# Fitting a nanobody to an acidic, aromatic helix

A glutamate projects from a helix of the target, the NAD/NADP transhydrogenase alpha subunit from Bacillales, and meets all three binding loops (CDRs) of the starting nanobody. More acidic residues follow it along the helix, beside a strip of phenylalanines.

The target sequence, possibly a single domain, is: MKCIAVYTNSFELFSDIFEQVINTPLADNEEKVIEGITVSESGEVPQNYIDKMKTKTEVVVMKVKDSDITILQHRDVFEIFLPEKEKVVMS

The starting nanobody is: QVQLVESGGGVVQPGRSLRLSCAASGFTFSSYNMGWYRQAPGKQRELVAYIHHKGLLERYADSVKGRFTISRDNSKNTMYLQMNSLKPEDTAVYYCARRRPGKDSADYWGQGTQVTVSS

Here is the predicted structure of the unmutated complex.
């Protein structure tokens, strides 16, 4: 599962750049600066990391409306977990 | 001129629901993140719910998660707060607010609408 880390502790700043972040191409382990905020990509994140983080009281779990995108906020980082782009509907 | 006008407040029994509306005018509504705030007597004003300008992200105070739902209709320049399973501790004046771009604050506020939850 693709993970994009956004290094800020401000939800407002995160929210302002969120759409730009998910639409910016990042290579594996690439780092960019978007609106003064460091953004990095991890090519692989194990599912048990996500499951463990969701159980921690200091972690805020957010969902993106009408999508399978999950966001975890803890301290100075927002981690965006992107699913596969879409399912093909077979008839 | 920026205007935010809340409506839908009232007096209800615990466990009931209310839906607040915020009519916005005088600015490009679809360009601004918005928030609902509340202020109970003797308390500081607190952010209750937040919504991204395209409706992509929502955030709630812990005290209202699972009970309150923020939404917006950019074609009608209107924001909503659906408040379910109301409790006496939800009693407050509720304010619609426009969020400042790139800031952790609001710059314009409505007049407020009173919500009272009592048996």
């Amino acid at each position: 599962m693709k993970c994009i880390a956004v290094y800020t502790n401000s939800f407002e700043l995160f929210s302002d750049i969120f759409e730009q972040v998910i639409n910016t191409p990042l290579a594996d382990n690439e780092e960019k600066v978007i609106e003064g905020i460091t953004v990095s990509e991890s090519g692989e994140v194990p599912q048990n990391y996500i499951d463990k983080m969701k159980t921690k009281t200091e972690v805020v779990v957010m969902k993106v409306k009408d999508s399978d995108i999950t966001i975890l906020q803890h301290r100075d980082v927002f981690e965006i977990f992107l699913p596969e782009k879409e399912k093909v509907v077979m008839s | 001129q920026v205007q935010l006008v809340e409506s839908g407040g009232g007096v209800v029994q615990p466990g009931r629901s209310l839906r607040l509306s915020c009519a916005a005018s005088g600015f490009t509504f679809s360009s601004y993140n918005m928030g609902w705030y509340r202020q109970a007597p003797g308390k500081q004003r607190e952010l209750v719910a937040y919504i991204h300008h395209k409706g992509l992200l929502e955030r709630y105070a812990d005290s209202v998660k699972g009970r309150f739902t923020i939404s917006r209709d950019n074609s009608k320049n209107t924001m909503y707060l659906q408040m379910n399973s109301l409790k006496p501790e939800d009693t407050a004046v509720y304010y619609c607010a426009r969020r400042r771009p790139g800031k952790d604050s609001a710059d314009y506020w409505g007049q407020g609408t009173q919500v009272t939850v009592s048996s």

Numbering runs sequentially along each chain, without an antibody scheme. No experiment backs these structures or outcomes; all are computed predictions.

That glutamate is target E12, its acidic neighbours are D16 and E19, and the strip comprises F11, F14 and F18. Each trial makes substitutions in the incumbent, the best nanobody so far, and is compared with it.

## CDR2 and CDR3 along the helix

Do H52G, K54H and R59L together reduce the binder's hold on the target? Yes, the predicted hold is reduced, and the starting design stays. In its CDR2, H52 grazes target S15, K54 forms a salt bridge with target E19, and R59 rests on target F11 while hydrogen-bonding to Q73. The variant cannot be placed reliably. Removing both positive charges may hurt, but no substitution is isolated.

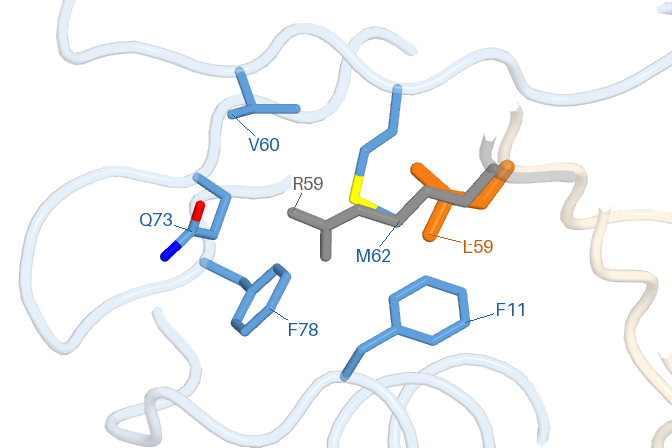
R59L near target F11, M62 and Q73, with the old side chain gray, the new one orange and target residues blue. Throughout, dashed lines are the polar contacts of just the one model drawn; the text counts only contacts that most of the models share.

Is G55W with R100H an upgrade? No, a predicted downgrade, and neither is kept. Binder G55 only brushes target K65, as binder R100 does target E12. These light contacts explain little, and the variant's position is uncertain. Tryptophan may strain a turn that suits glycine, or the lost charge may matter.

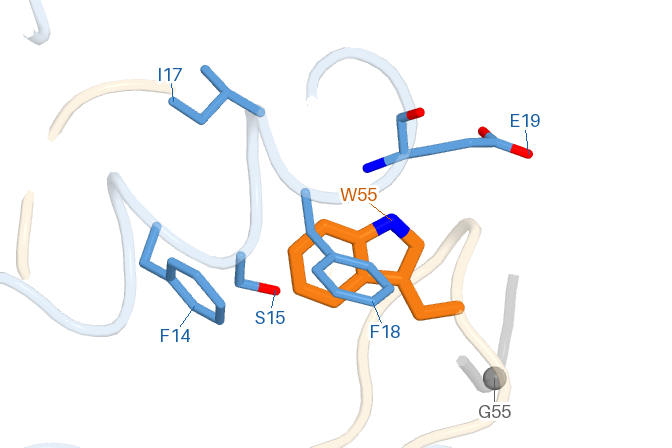
G55W laid onto the earlier pose, near target F14, F18 and E19.

Is G102F affinity-enhancing, affinity-reducing or neutral? It is predicted to enhance affinity, and joins the incumbent. This CDR3 position keeps its backbone hydrogen bond to target D16, while the new ring lies against target D16, I17 and E35. Binder H52 also gains contact with target E19. Phenylalanine probably helps by covering surface that glycine leaves bare.

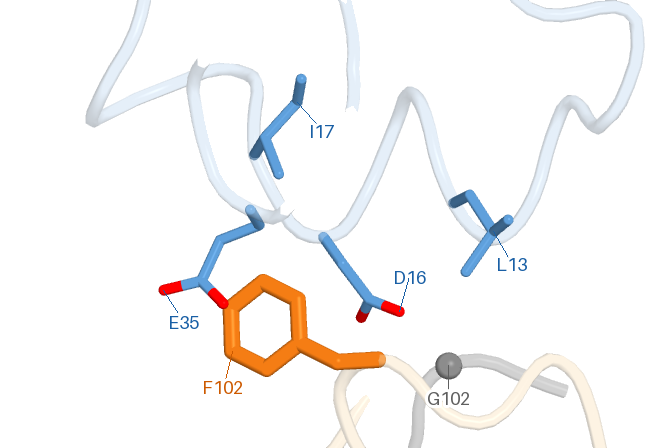
G102F beside target L13, D16, I17 and E35.

Is the R99K variant a weaker or stronger partner? Apparently neither in the model, so R99 stays. The arginine pairs with target E12, whereas lysine lies against E12 and pairs with target D16. Binder N33 adds a hydrogen bond to target S15. Trading one salt bridge for another seems an even exchange.

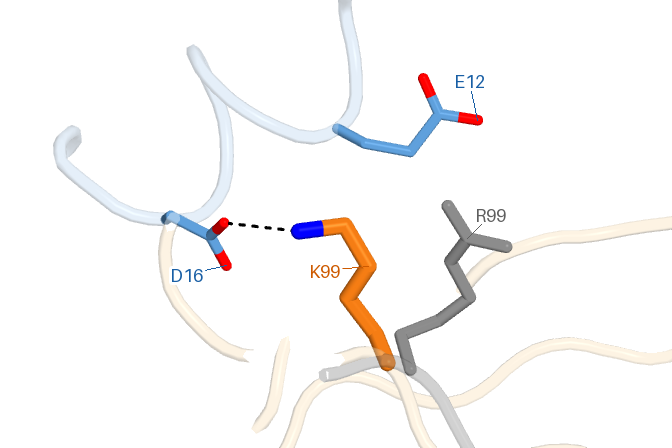
R99K with target E12 and D16.

## The aromatic strip and its polar border

Do H53K and L57F loosen the hold? No, the predicted hold becomes firmer, and both are carried forward. Binder F57 keeps leucine's contacts with target F11, F14, S15 and F18 and also reaches M62 and I71 on the target's strands. Binder H53 hydrogen-bonds to target E19, whereas K53 only skims D16 and E19.

Elsewhere, binder N33 and Y50 gain hydrogen bonds to target E12, binder H52 bonds to the backbone of target S15, and binder K54 loses its salt bridge. Wider hydrophobic contact may explain the gain, though neither substitution can take sole credit.

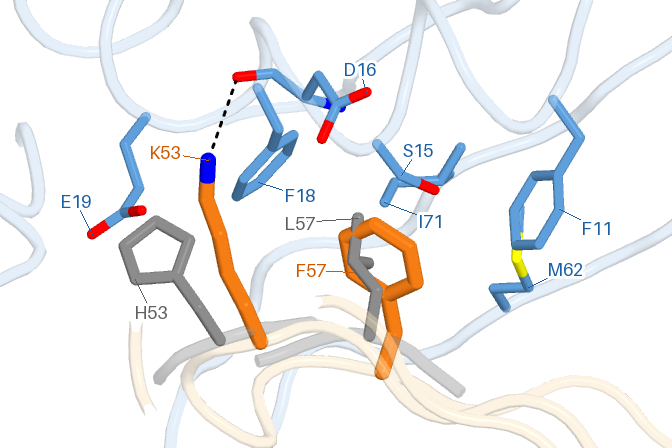
L57F and H53K among target F11, F18, E19, M62 and I71.

Does N33D count as an upgrade? No, the prediction is more of a sidegrade, and N33 stays. In CDR1, asparagine hydrogen-bonds to target E12 and D16. Aspartate bonds to target S15 instead and brings a negative charge close to D16. Binder Y50 and H52 lose hydrogen bonds, but binder K54 regains its salt bridge and binder D104 bonds to target S10, perhaps balancing the cost.

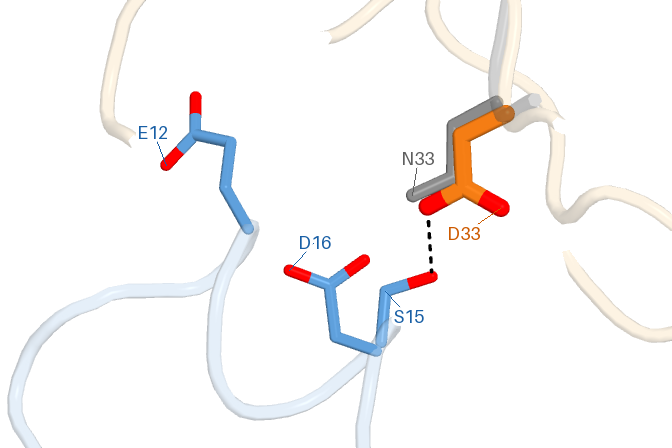
N33D beside target E12, S15 and D16.

Do K54L and F57L enhance affinity, reduce it or leave it alone? They reduce predicted affinity and are dropped. Binder L54 leans on target E19, which the incumbent's lysine only grazes, and binder K53 now forms a salt bridge there. Binder L57 still covers the aromatic strip but falls short of target M62 and I71, while binder N33 and Y50 lose their bonds to target E12. Either substitution could be responsible.

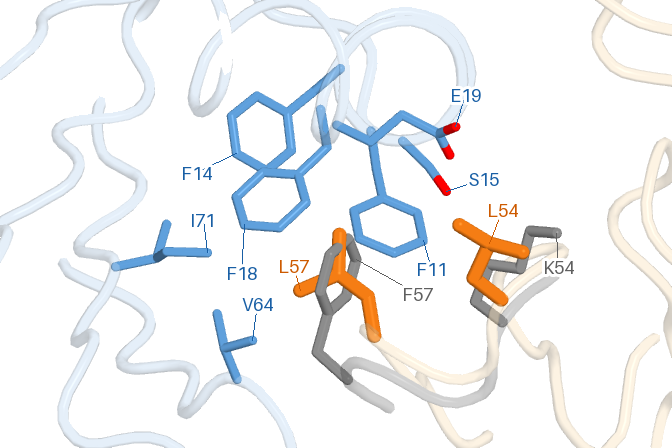
F57L and K54L near target F11, F18, E19 and I71.

Does D104N make a weaker or stronger partner? Weaker, the model suggests, so D104 stays. Neutral asparagine settles against target E12, which aspartate hardly reaches. Hydrogen bonds from binder N33 and Y50 to E12, and from binder H52 to target S15, disappear. Similar losses carry no net penalty with N33D, so the contacts do not fully explain this result.

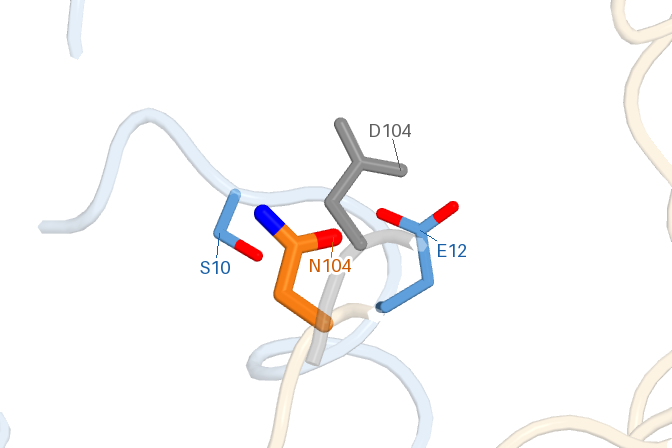
D104N beside target S10 and E12.

## Where the loops meet helix and strands

Do L56W and E58V weaken the binder's grip? Yes, the predicted grip is far weaker, and the incumbent stands. Binder L56 nestles among target F18, E19, V64 and M90, and its backbone hydrogen-bonds to that of target K65. Binder E58 merely brushes target M62. The variant finds no dependable placement. Tryptophan may be too bulky here, though E58V could contribute.

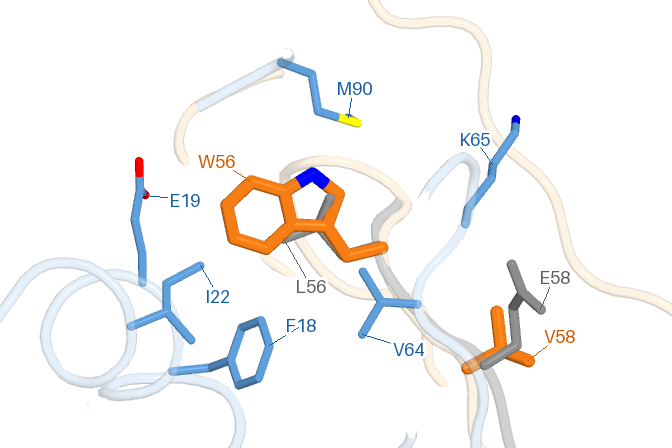
L56W and E58V with target F18, V64, K65 and M90.

Is N33K with F102H a step up? No, it is a large predicted step down, and both are discarded. The pair replaces the amide that bonds to target E12 and D16, and the ring that covers target L13, D16 and E35 in the incumbent. With no trustworthy model of the new contacts, one can only infer that lysine is too long or histidine too polar.

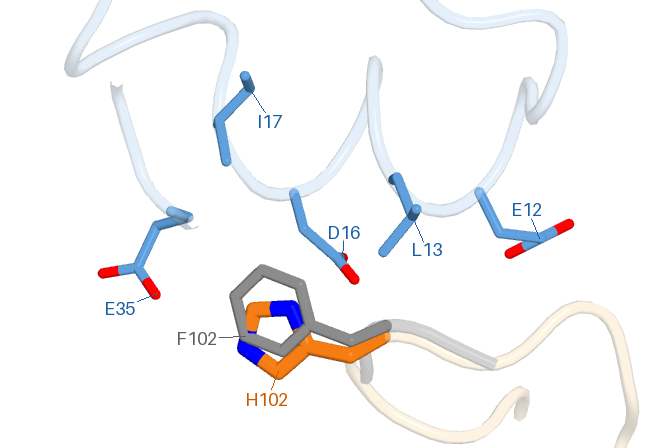
F102H near target L13, D16, I17 and E35.

How do N33L, F57S and R59I together affect affinity? They sharply reduce it in the prediction, and none is kept. Leucine and isoleucine cannot make the old side chains' hydrogen bonds to target E12, D16 and Q73, while serine is too small and polar to cover the aromatic strip. Any of these mismatches could explain why no clear binding arrangement emerges.

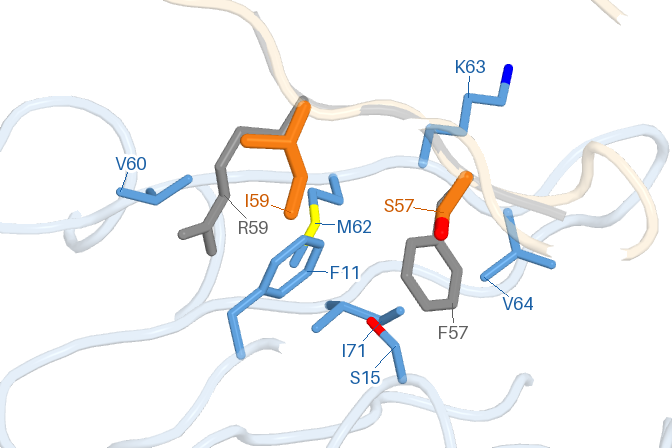
F57S and R59I laid onto the earlier pose, near target F11, S15, M62 and I71.

Is the R59M variant a weaker or stronger partner? Far weaker, by prediction, so R59 stays. Methionine keeps contact with target F11 and adds M62, but gives up the hydrogen bond to target Q73. Binder N33 and Y50 also lose their bonds to target E12, although binder K54 regains its salt bridge. The site seems to favor arginine's polar tip as well as its long stem.

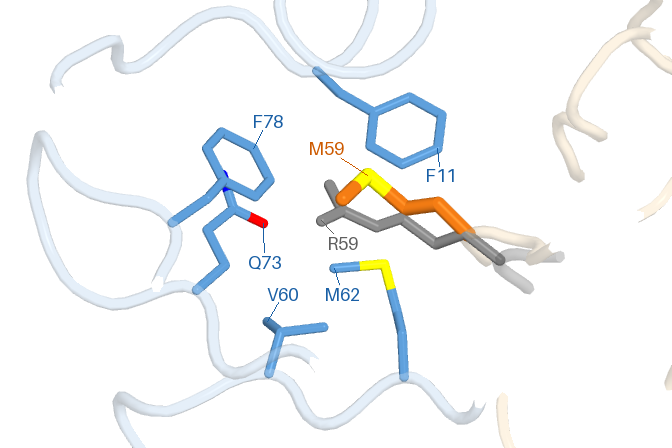
R59M among target F11, V60, M62, Q73 and F78.

Does R99E reduce the hold? Yes, the predicted hold falls greatly, and the substitution is dropped. Arginine's salt bridge to target E12 becomes impossible, and the model cannot settle on a placement. Since lysine is tolerated here, the likely cause is reversing the charge beside target E12 and D16.

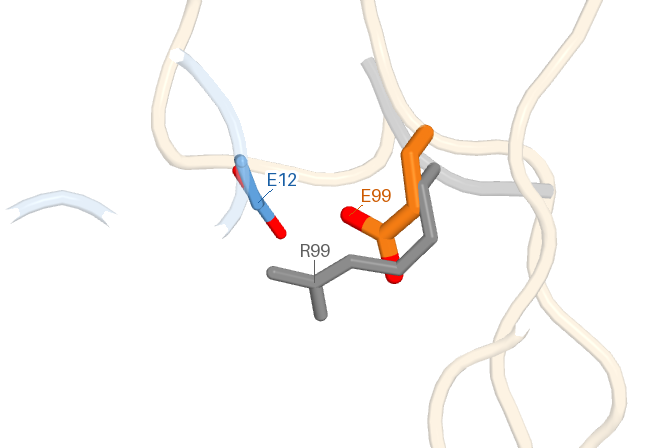
R99E beside target E12.

Is L56N an upgrade? No, a large predicted downgrade, and L56 stays. Asparagine is close to leucine in size but offers a polar amide where leucine meets target F18, V64 and M90. Its own contacts remain unresolved. Together with the tryptophan trial, this suggests a preference for a medium-sized hydrophobic side chain.

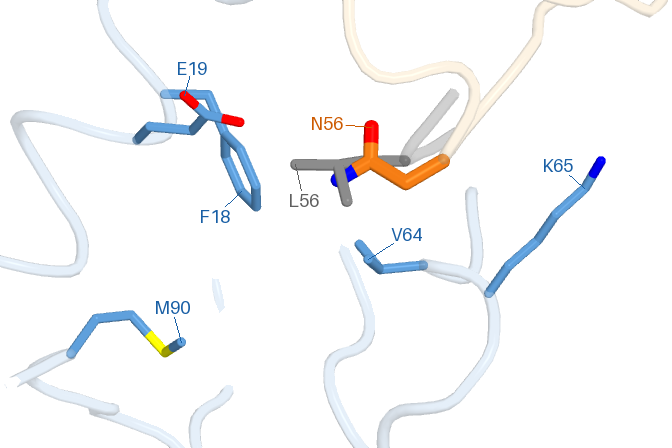
L56N among target F18, E19, V64, K65 and M90.

## Across the helix face

Is combining N33D, F57L and R99K affinity-enhancing, affinity-reducing or neutral? Strongly enhancing, in the prediction, and all three enter the incumbent. Binder D33 trades bonds to target E12 and D16 for one to S15. Binder K99 moves the salt bridge from target E12 to D16, and binder L57 keeps the aromatic strip while releasing target M62 and I71. Binder K54 pairs with target E19 and binder D104 bonds to target S10, while binder Y50 and H52 lose hydrogen bonds.

N33D and R99K are each neutral in their own trials, and F57L appears earlier in a losing pair. Perhaps K99 offsets the repulsion between binder D33 and target D16, but no variant isolates that pairing.

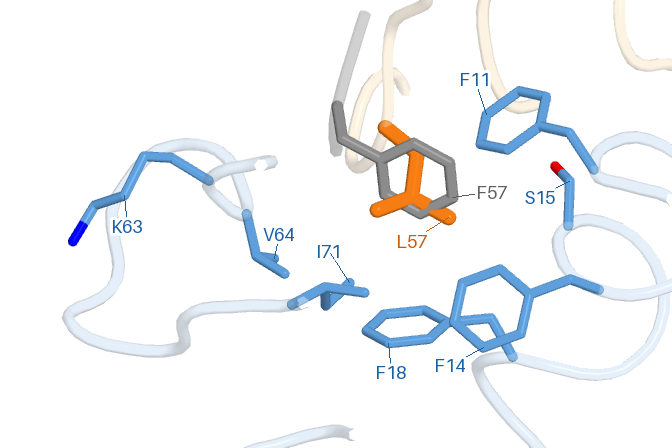
F57L against target F11, F14, S15 and F18.

Do H52S and D104P give a weaker or stronger partner? Weaker, it appears from the model, and neither is kept. Binder H52 lies against target S15 and E19, whereas the shorter serine only skims S15. Proline removes a negative charge near target E12 but forfeits the hydrogen bond to target S10 and may constrain CDR3. Either substitution could account for the decline.

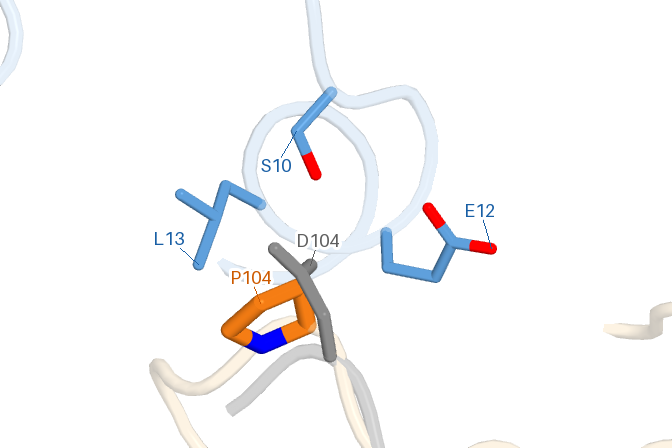
D104P near target S10, E12 and L13.

## The whole interface

The best design carries N33D, H53K, R99K and G102F, with leucine restored at position 57. It is predicted to bind far better than the start, and its interface is modelled with moderate confidence.

Its sequence is: QVQLVESGGGVVQPGRSLRLSCAASGFTFSSYDMGWYRQAPGKQRELVAYIHKKGLLERYADSVKGRFTISRDNSKNTMYLQMNSLKPEDTAVYYCARKRPFKDSADYWGQGTQVTVSS

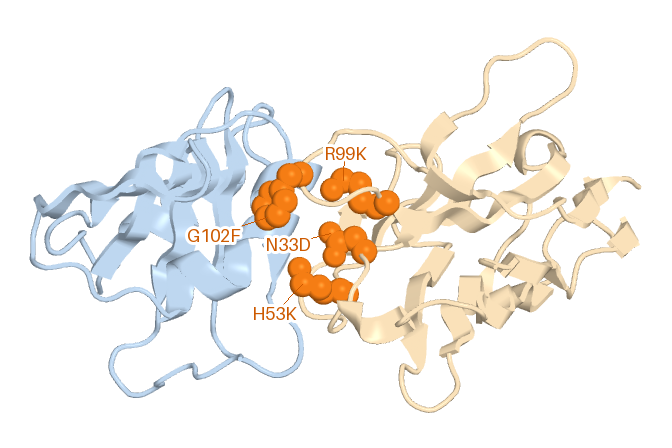
The final complex, with the target pale blue, the binder pale orange and side chains that differ from the start as orange spheres.

The predictions favor a binder with hydrophobic CDR2 side chains over the aromatic strip: leucine at 56, and leucine or phenylalanine at 57, depending on the other substitutions. Binder Y50 and H52 lie along the helix, R59 links target F11 and Q73, and a phenylalanine at binder position 102 extends the contact toward target I17 and E35.

Facing the target's acidic residues, they favor a positive charge at binder position 99 and probably 54, with aspartate retained at 104. Aspartate at 33 fares best alongside K99 and L57. They disfavor an acid at 99, a purely hydrophobic side chain at 59, and a polar or, less certainly, bulky one at 56.